Design review of a minibinder against a Luteibacter OmpR-family response regulator

The starting design is a helical minibinder of 75 residues that rests mainly its third and fourth helices against the target, an OmpR-family DNA-binding response regulator from Luteibacter. All structures and binding effects here are computed rather than measured, and may be mistaken.

Target sequence: MMNRQPQAQDGAAAADHVPPPHVALVEDDHLLRDRLVAPGLRDFGFRVSAVGTVKELEQVLSTDEPDIVVLDVGLPDGDGFSLAERLHMSSRIGIVMLSGRHTQEDRVRGLSNGADAYLAKPVVMHELAATLRNLMRRLRPPPLRSVTAAAWRLDSQGWCLVAPNGVSIALKAHERAMLRALLDVPGEPVSRETLIAAVGGDEQFDPHRIEVLVYRLRSKVGTKAGVVLPLSAVRGSGYVFTM

Starting design: MTREEREAALAELFGADVSPEEFVARARALLERYMDSQGASPEQKRYLRGLFEELKGDKMILQYFFSFAINRLSR

Structure prediction before any mutation:
């Protein structure tokens, strides 16, 4: 793995064998790192190299360069802001910073030093995953000669809706359940009753709120991705998701 | 347990000014209520309980724990 591009020696093989995004996670708290964040990111389909120090990260950089580094501001053997600036100036590696304090100054400083994203700890795992996927789209844009039209899809864990333009939209639990039901039968209406059953499979969902859920999802997708969610009401039949 | 109820319960838990022992007791009770509301299998419950007991000494880590547990049970 010695070049900066994915090794794509066979066009069909390259499309079928794109490796999962590689994330280096730099977090000195081994319980948080090893028991929660790294396994959580692996659940979202990332390959994760989890390390606790700048020195350990440098080993990963030299032997198995990641696509993205997720790093804590406060590291035991270095300043996370200085590390982010160095990586930004010397590589195309994506940089996501995590901060454990409620500091707007640190957010401005991180982004000014070249971080691609800055998230407050504690981070919600699917929001982190969506951040990483959106960054990956910028780092690995689709090949210009791809003739396959991008489609709406759920990621491998079903926590993010991926728009045709590659933008990932993090889903709340009820949004995920609704979209699973719709995307199981794309182009076919799914009754309101079926959607209520899918979303309210536990006692936690108010069935009178399916229409509000649809409205809010459309708004979120328009805001986050700049495209129209192709989810339409069909009178007397429910809702349809058209690909 | 509705999403709104869950979010309110988490906000109340982490915003409370209570002893560490009372905090852990409330956090454990919330985990149990949530696992029951999601129909968690005995294996899932065993795993999350064990992980909770390892992590209960750090309030900030427990915020990550609940985010992790919610994602695991929503699959």

The binder's Leu51, Leu55, Ile61, Tyr64, Phe65 and Phe68 cover a largely hydrophobic helical stretch of the target, from Leu31 to Gly40. Binder Gln63, Tyr64 and Ser67 meet the neighbouring target segment from Lys121 to Met125. Salt bridges join binder Glu54 to target Arg35, and binder Arg72 and Arg75 to target Asp43.

The first step is S67M, at a serine that hydrogen-bonds to the backbone of target Met125. The mutation likely makes the binder looser than the baseline, the best design so far. Methionine finds no steady contact, and binder Phe68 loses target Gly40. The missing hydrogen bond is a plausible cause.

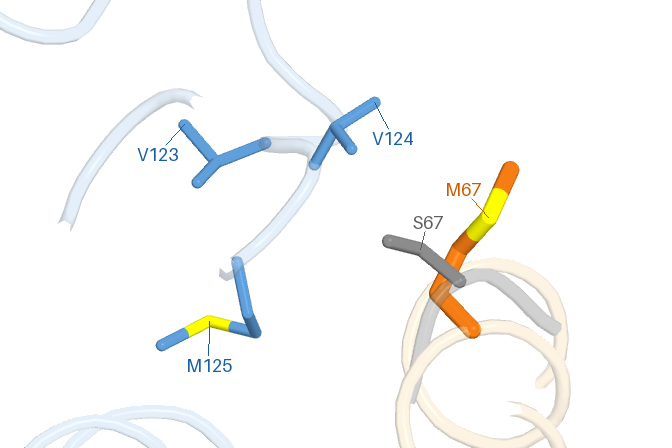
S67M, with the old side chain gray, the new one orange and target Val123, Val124 and Met125 blue. Here and below, any dashes link polar atoms that lie close in one sampled model; the text goes by what most predictions agree on, which may be fewer bonds.

In M60F+F65A+F68Y, the original Met60 grazes target Leu32 and Pro122, Phe65 rests on target Leu36, and Phe68 covers target Leu36, Pro39 and Gly40. Carrying these mutations, the binder is probably far weaker than the baseline. It cannot be placed reliably on the target, so there are no contacts to show which mutation is responsible.

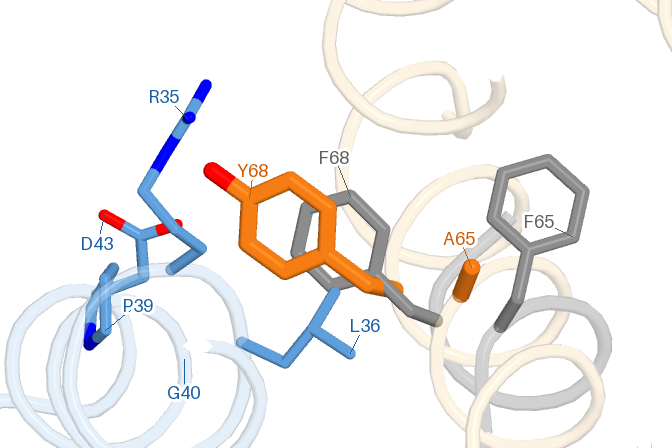
F68Y and F65A near target Arg35, Leu36, Pro39, Gly40 and Asp43.

S67A removes only the hydroxyl that bonds to the backbone of target Met125. The thing to know is that it is predicted to weaken the interaction greatly. No dependable binding arrangement emerges. Since alanine adds no bulk, the hydroxyl itself seems to matter.

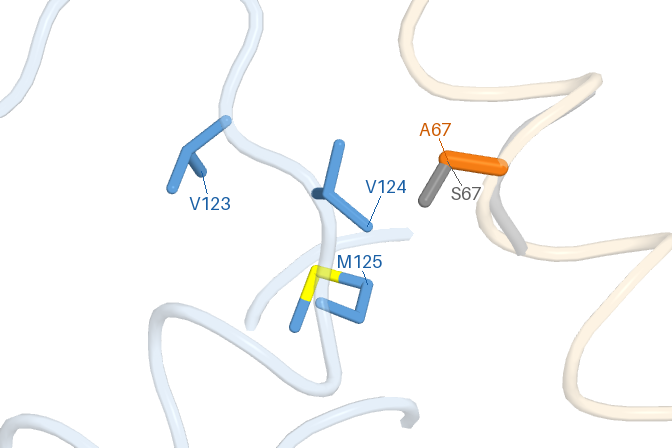
S67A laid onto the earlier pose, beside target Val123, Val124 and Met125.

E54D+I61L+F65I alters the salt bridge to target Arg35 and the side chains lying against target Leu32 and Leu36, respectively. The combination likely makes the binder much looser. Its position on the target is uncertain. Each mutation keeps its chemical class, which suggests that reach or shape matters at one or more of these sites.

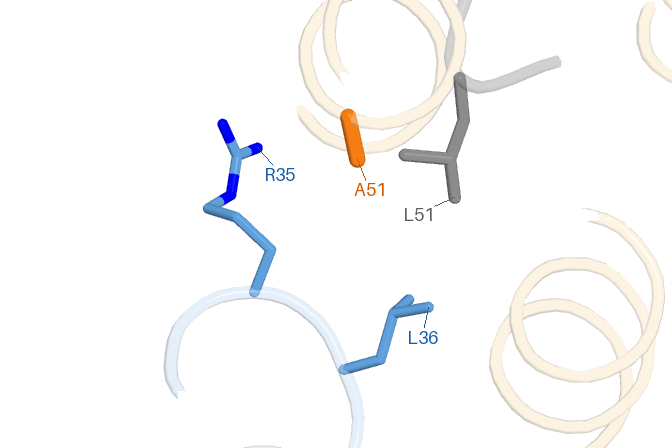
L51A beside target Arg35 and Leu36.



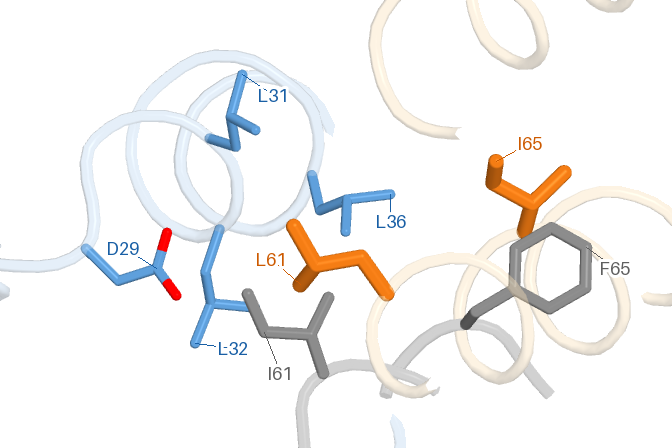
I61L and F65I near target Asp29, Leu31, Leu32 and Leu36.

L55V shortens a leucine that contacts target Leu31 and Leu36. It is predicted to strengthen the interaction, and becomes the baseline. Valine keeps target Leu31, while binder Leu51 now reaches target Leu36. The smaller side chain may let its neighbour settle closer.

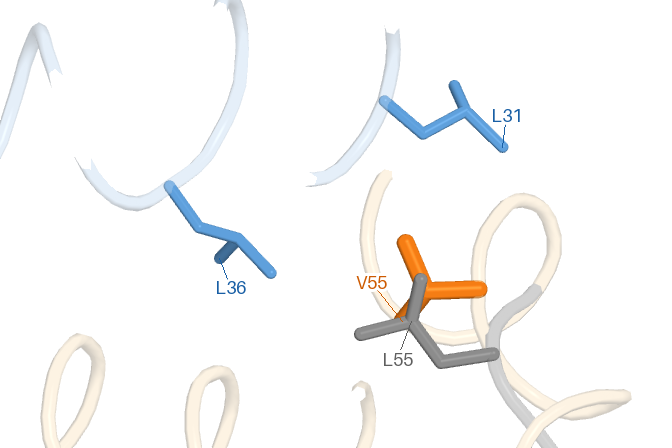
L55V beside target Leu31 and Leu36.

S67A is tried on this new baseline, where the serine still bonds to the backbone of target Met125. It likely makes the binder far looser. Alanine has no lasting contact and the binder shifts on the target, suggesting that the hydrogen bond holds the fourth helix in register.

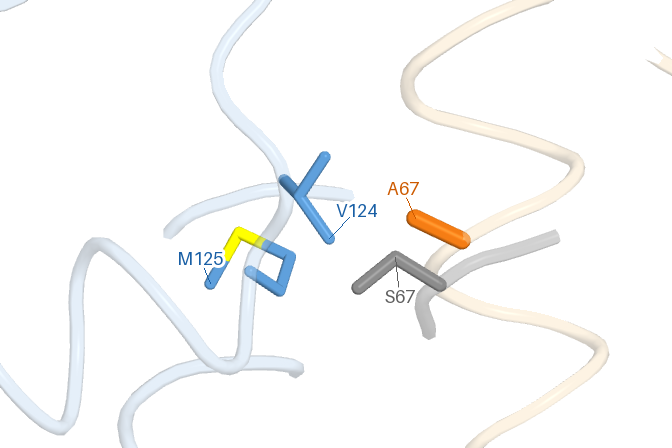
S67A beside target Val124 and Met125.

F68L replaces the ring lying over target Leu36, Pro39 and Gly40. Carrying it, the binder is probably stronger than the baseline, and the mutation is kept alongside L55V. Leucine only skims that surface, and binder Val55 loses target Leu31, but binder Tyr64 gains target Leu36 and Met125. Less bulk at position 68 may allow the tyrosine to seat more fully.

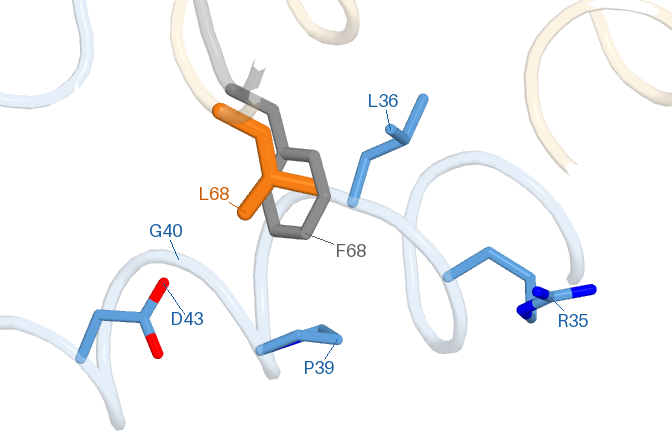
F68L near target Arg35, Leu36, Pro39, Gly40 and Asp43.

I61N puts an amide in place of the isoleucine against target Leu32. The expected effect is a weaker interaction, so the baseline stands. Asparagine touches target Leu32 and Leu36, and binder Val55 also reaches that Leu36. The added contact may not repay the cost of placing a polar group among leucines with no hydrogen bond to the target.

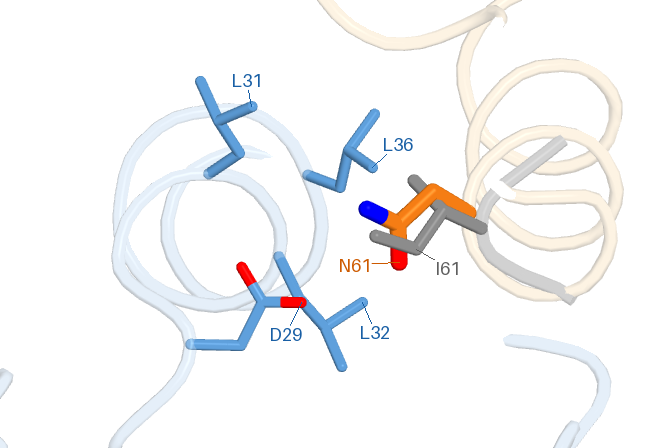
I61N near target Asp29, Leu31, Leu32 and Leu36.

R3P changes a first-helix arginine that has no steady partner on the target. It likely makes the binder neither tighter nor looser, and is not kept. Proline meets target Ala173, binder Thr2 meets target Gly200, and hydrogen bonds appear to target His126 and Arg176. These contacts do not explain the flat result.

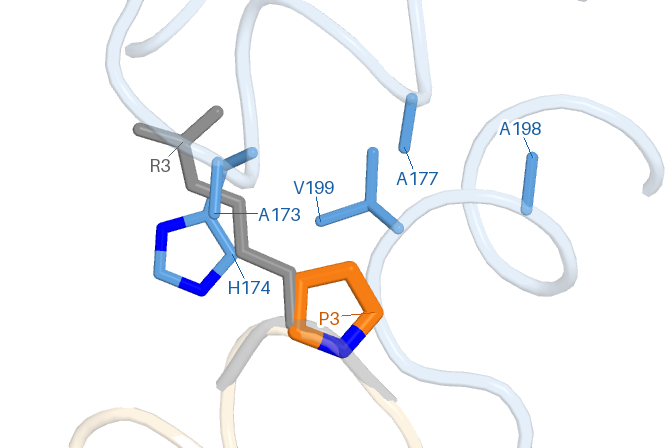
R3P near target Ala173, His174 and Ala177, with the old binder laid onto the new pose.

Q63D replaces a glutamine that leans on target Pro122. With it, the binder is probably weaker than the baseline. Aspartate still touches the proline, so the contacts offer no explanation. A charge may be costly to shield from water there, and aspartate also tends to suit helices less well.

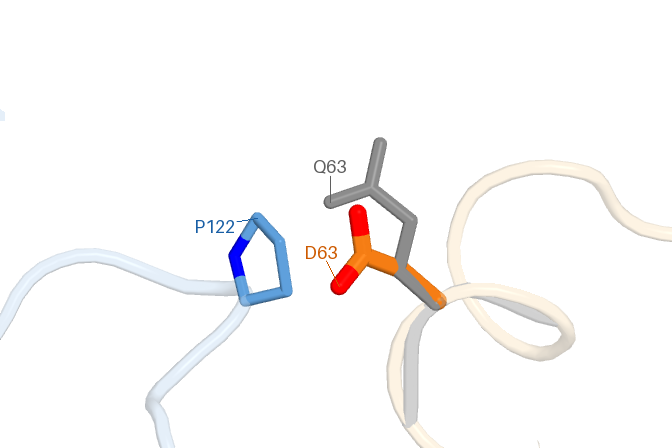
Q63D beside target Pro122, with the old binder laid onto the new pose.

E54A swaps the glutamate paired with target Arg35 for alanine. The thing to know is that it sharply weakens the modelled interaction. Alanine merely brushes target Leu31. Binder Val55 regains that leucine and binder Asp58 is no longer near target Asp29, but neither change appears to make up for the salt bridge.

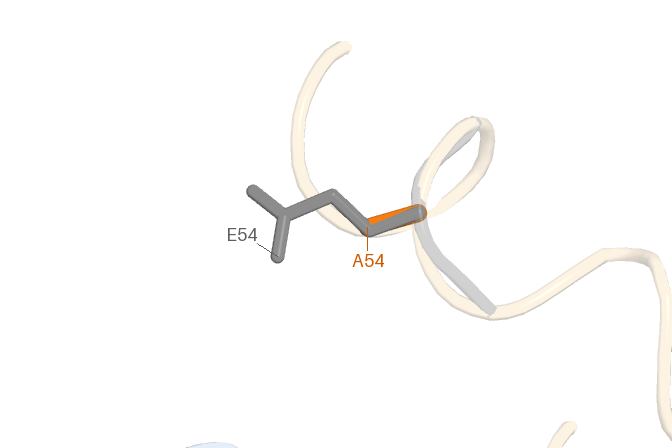
E54A, with the old binder laid onto the new pose.

L51I moves the branch point of the side chain that spans target Arg35 and Leu36. It likely makes the binder much looser than the baseline. Isoleucine keeps the arginine but loses the leucine, while binder Glu54 and Val55 come against target Leu31. Branching next to the backbone seems to fit this site poorly.

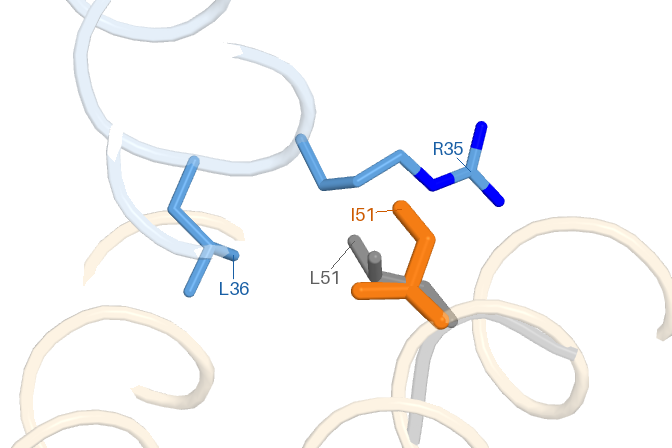
L51I beside target Arg35 and Leu36, with the old binder laid onto the new pose.

In R3P+F23L+D58N, the original Arg3 and Phe23 have no regular target contact, and Asp58 sits near the like charge of target Asp29. Carrying these, the binder is probably no different from the baseline, which stays. Proline again meets target Ala173, and the other new side chains find no steady partner. The nearby negative charges appear to cost little, though the mutations could offset one another.

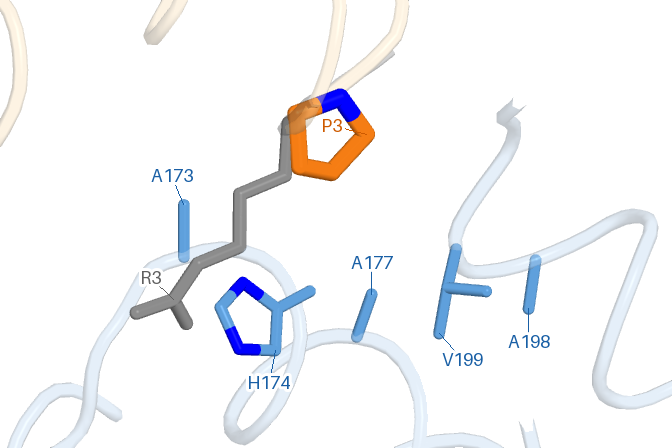
R3P near target Ala173, Ala198 and Val199, with the old binder laid onto the new pose.

The next step is E12A+I61N+Y64F. Binder Glu12 has no steady contact, and Ile61 rests on target Leu32. Tyr64 sits among target Leu32, Leu36, Val37, Pro122, Val123 and Met125, and hydrogen-bonds to that Val123's backbone. The set is predicted to strengthen the interaction, and is carried forward whole.

Phenylalanine gives up the hydrogen bond but keeps the packing and adds target Lys121. Binder Asn61 touches target Leu32 and Leu36 and now bonds to target Asp29, while binder Asn71 bonds to target His126. Since I61N alone is unfavourable, context evidently matters. Losing the hydroxyl may let the helix settle where the amide finds a partner, but no step isolates Y64F or E12A.

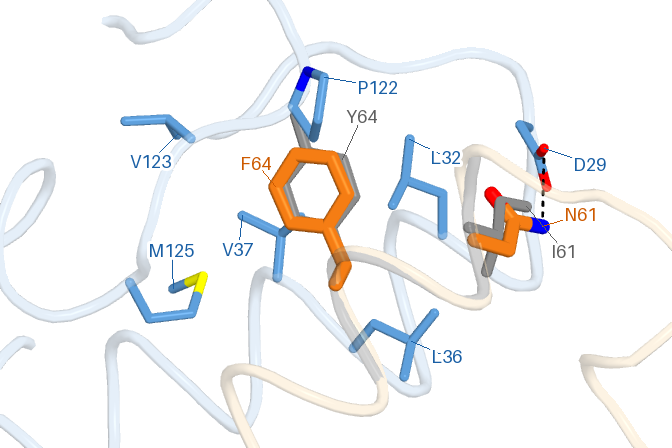
Y64F and I61N near target Asp29, Leu32, Leu36 and Val123, with the old binder laid onto the new pose.

L51D+M60P+F64A changes the leucine on target Arg35 and Leu36, the methionine on target Lys121 and Pro122, and the ring filling the pocket between those segments. Together they likely make the binder far looser. Binder Asp51 forms a salt bridge with target Arg35, but binder Glu54 loses its own. The proline retains only target Pro122, and the alanine only target Val123. An emptied pocket, a displaced salt bridge and proline in a helix could each contribute.

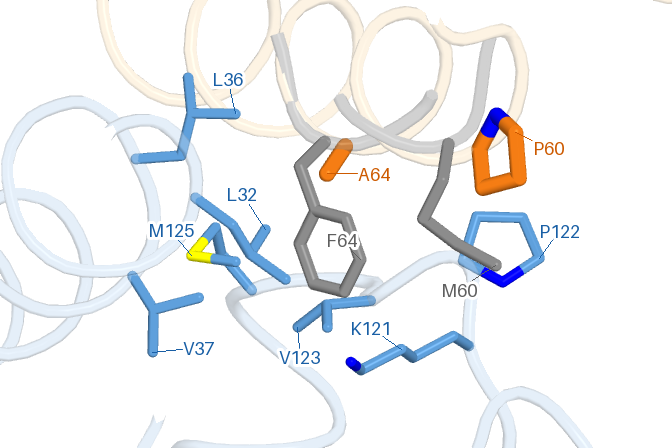
F64A and M60P near target Leu32, Leu36, Lys121, Pro122 and Val123.

The best design is E12A+L55V+I61N+Y64F+F68L. It is predicted to bind far better than the start, with a confidently modelled interface.

Final design: MTREEREAALAALFGADVSPEEFVARARALLERYMDSQGASPEQKRYLRGLFEEVKGDKMNLQFFFSLAINRLSR

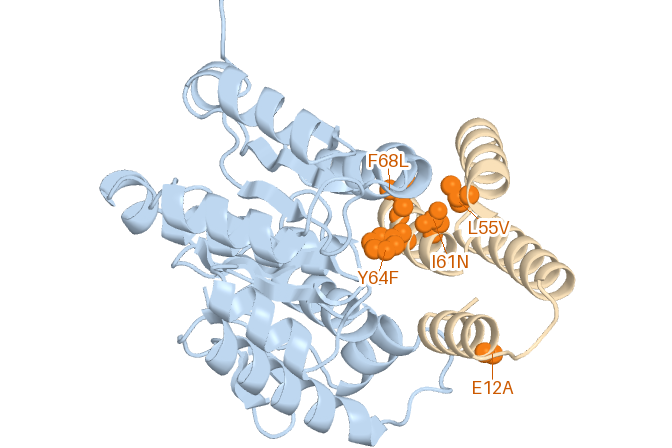
The final complex, with the target pale blue, the binder pale orange and side chains that differ from the start as orange spheres.

The predictions favor an aromatic ring at binder position 64, seated between the target's Leu32, Leu36 and Val37 and its Lys121 to Met125 segment. They also favor serine at 67 to bond to the backbone of target Met125, glutamate at 54 to pair with target Arg35, and leucine at 51 to span target Arg35 and Leu36. Around these, smaller hydrophobic side chains do better, with valine at 55 and leucine at 68. Asparagine at 61 is favored only in the combination where it reaches target Asp29. Binder Asn71 against target Phe44 and Trp159, and binder Arg72 paired with target Asp43, extend the modelled interface but are untested.

The predictions argue against removing the hydroxyl at binder position 67 or the charge at 54, trimming or rebranching the leucine at 51, and placing aspartate at 63. Binder Phe65 is worth keeping, although it is only ever changed alongside other residues. New contacts from the binder's first helix bring no clear computed gain.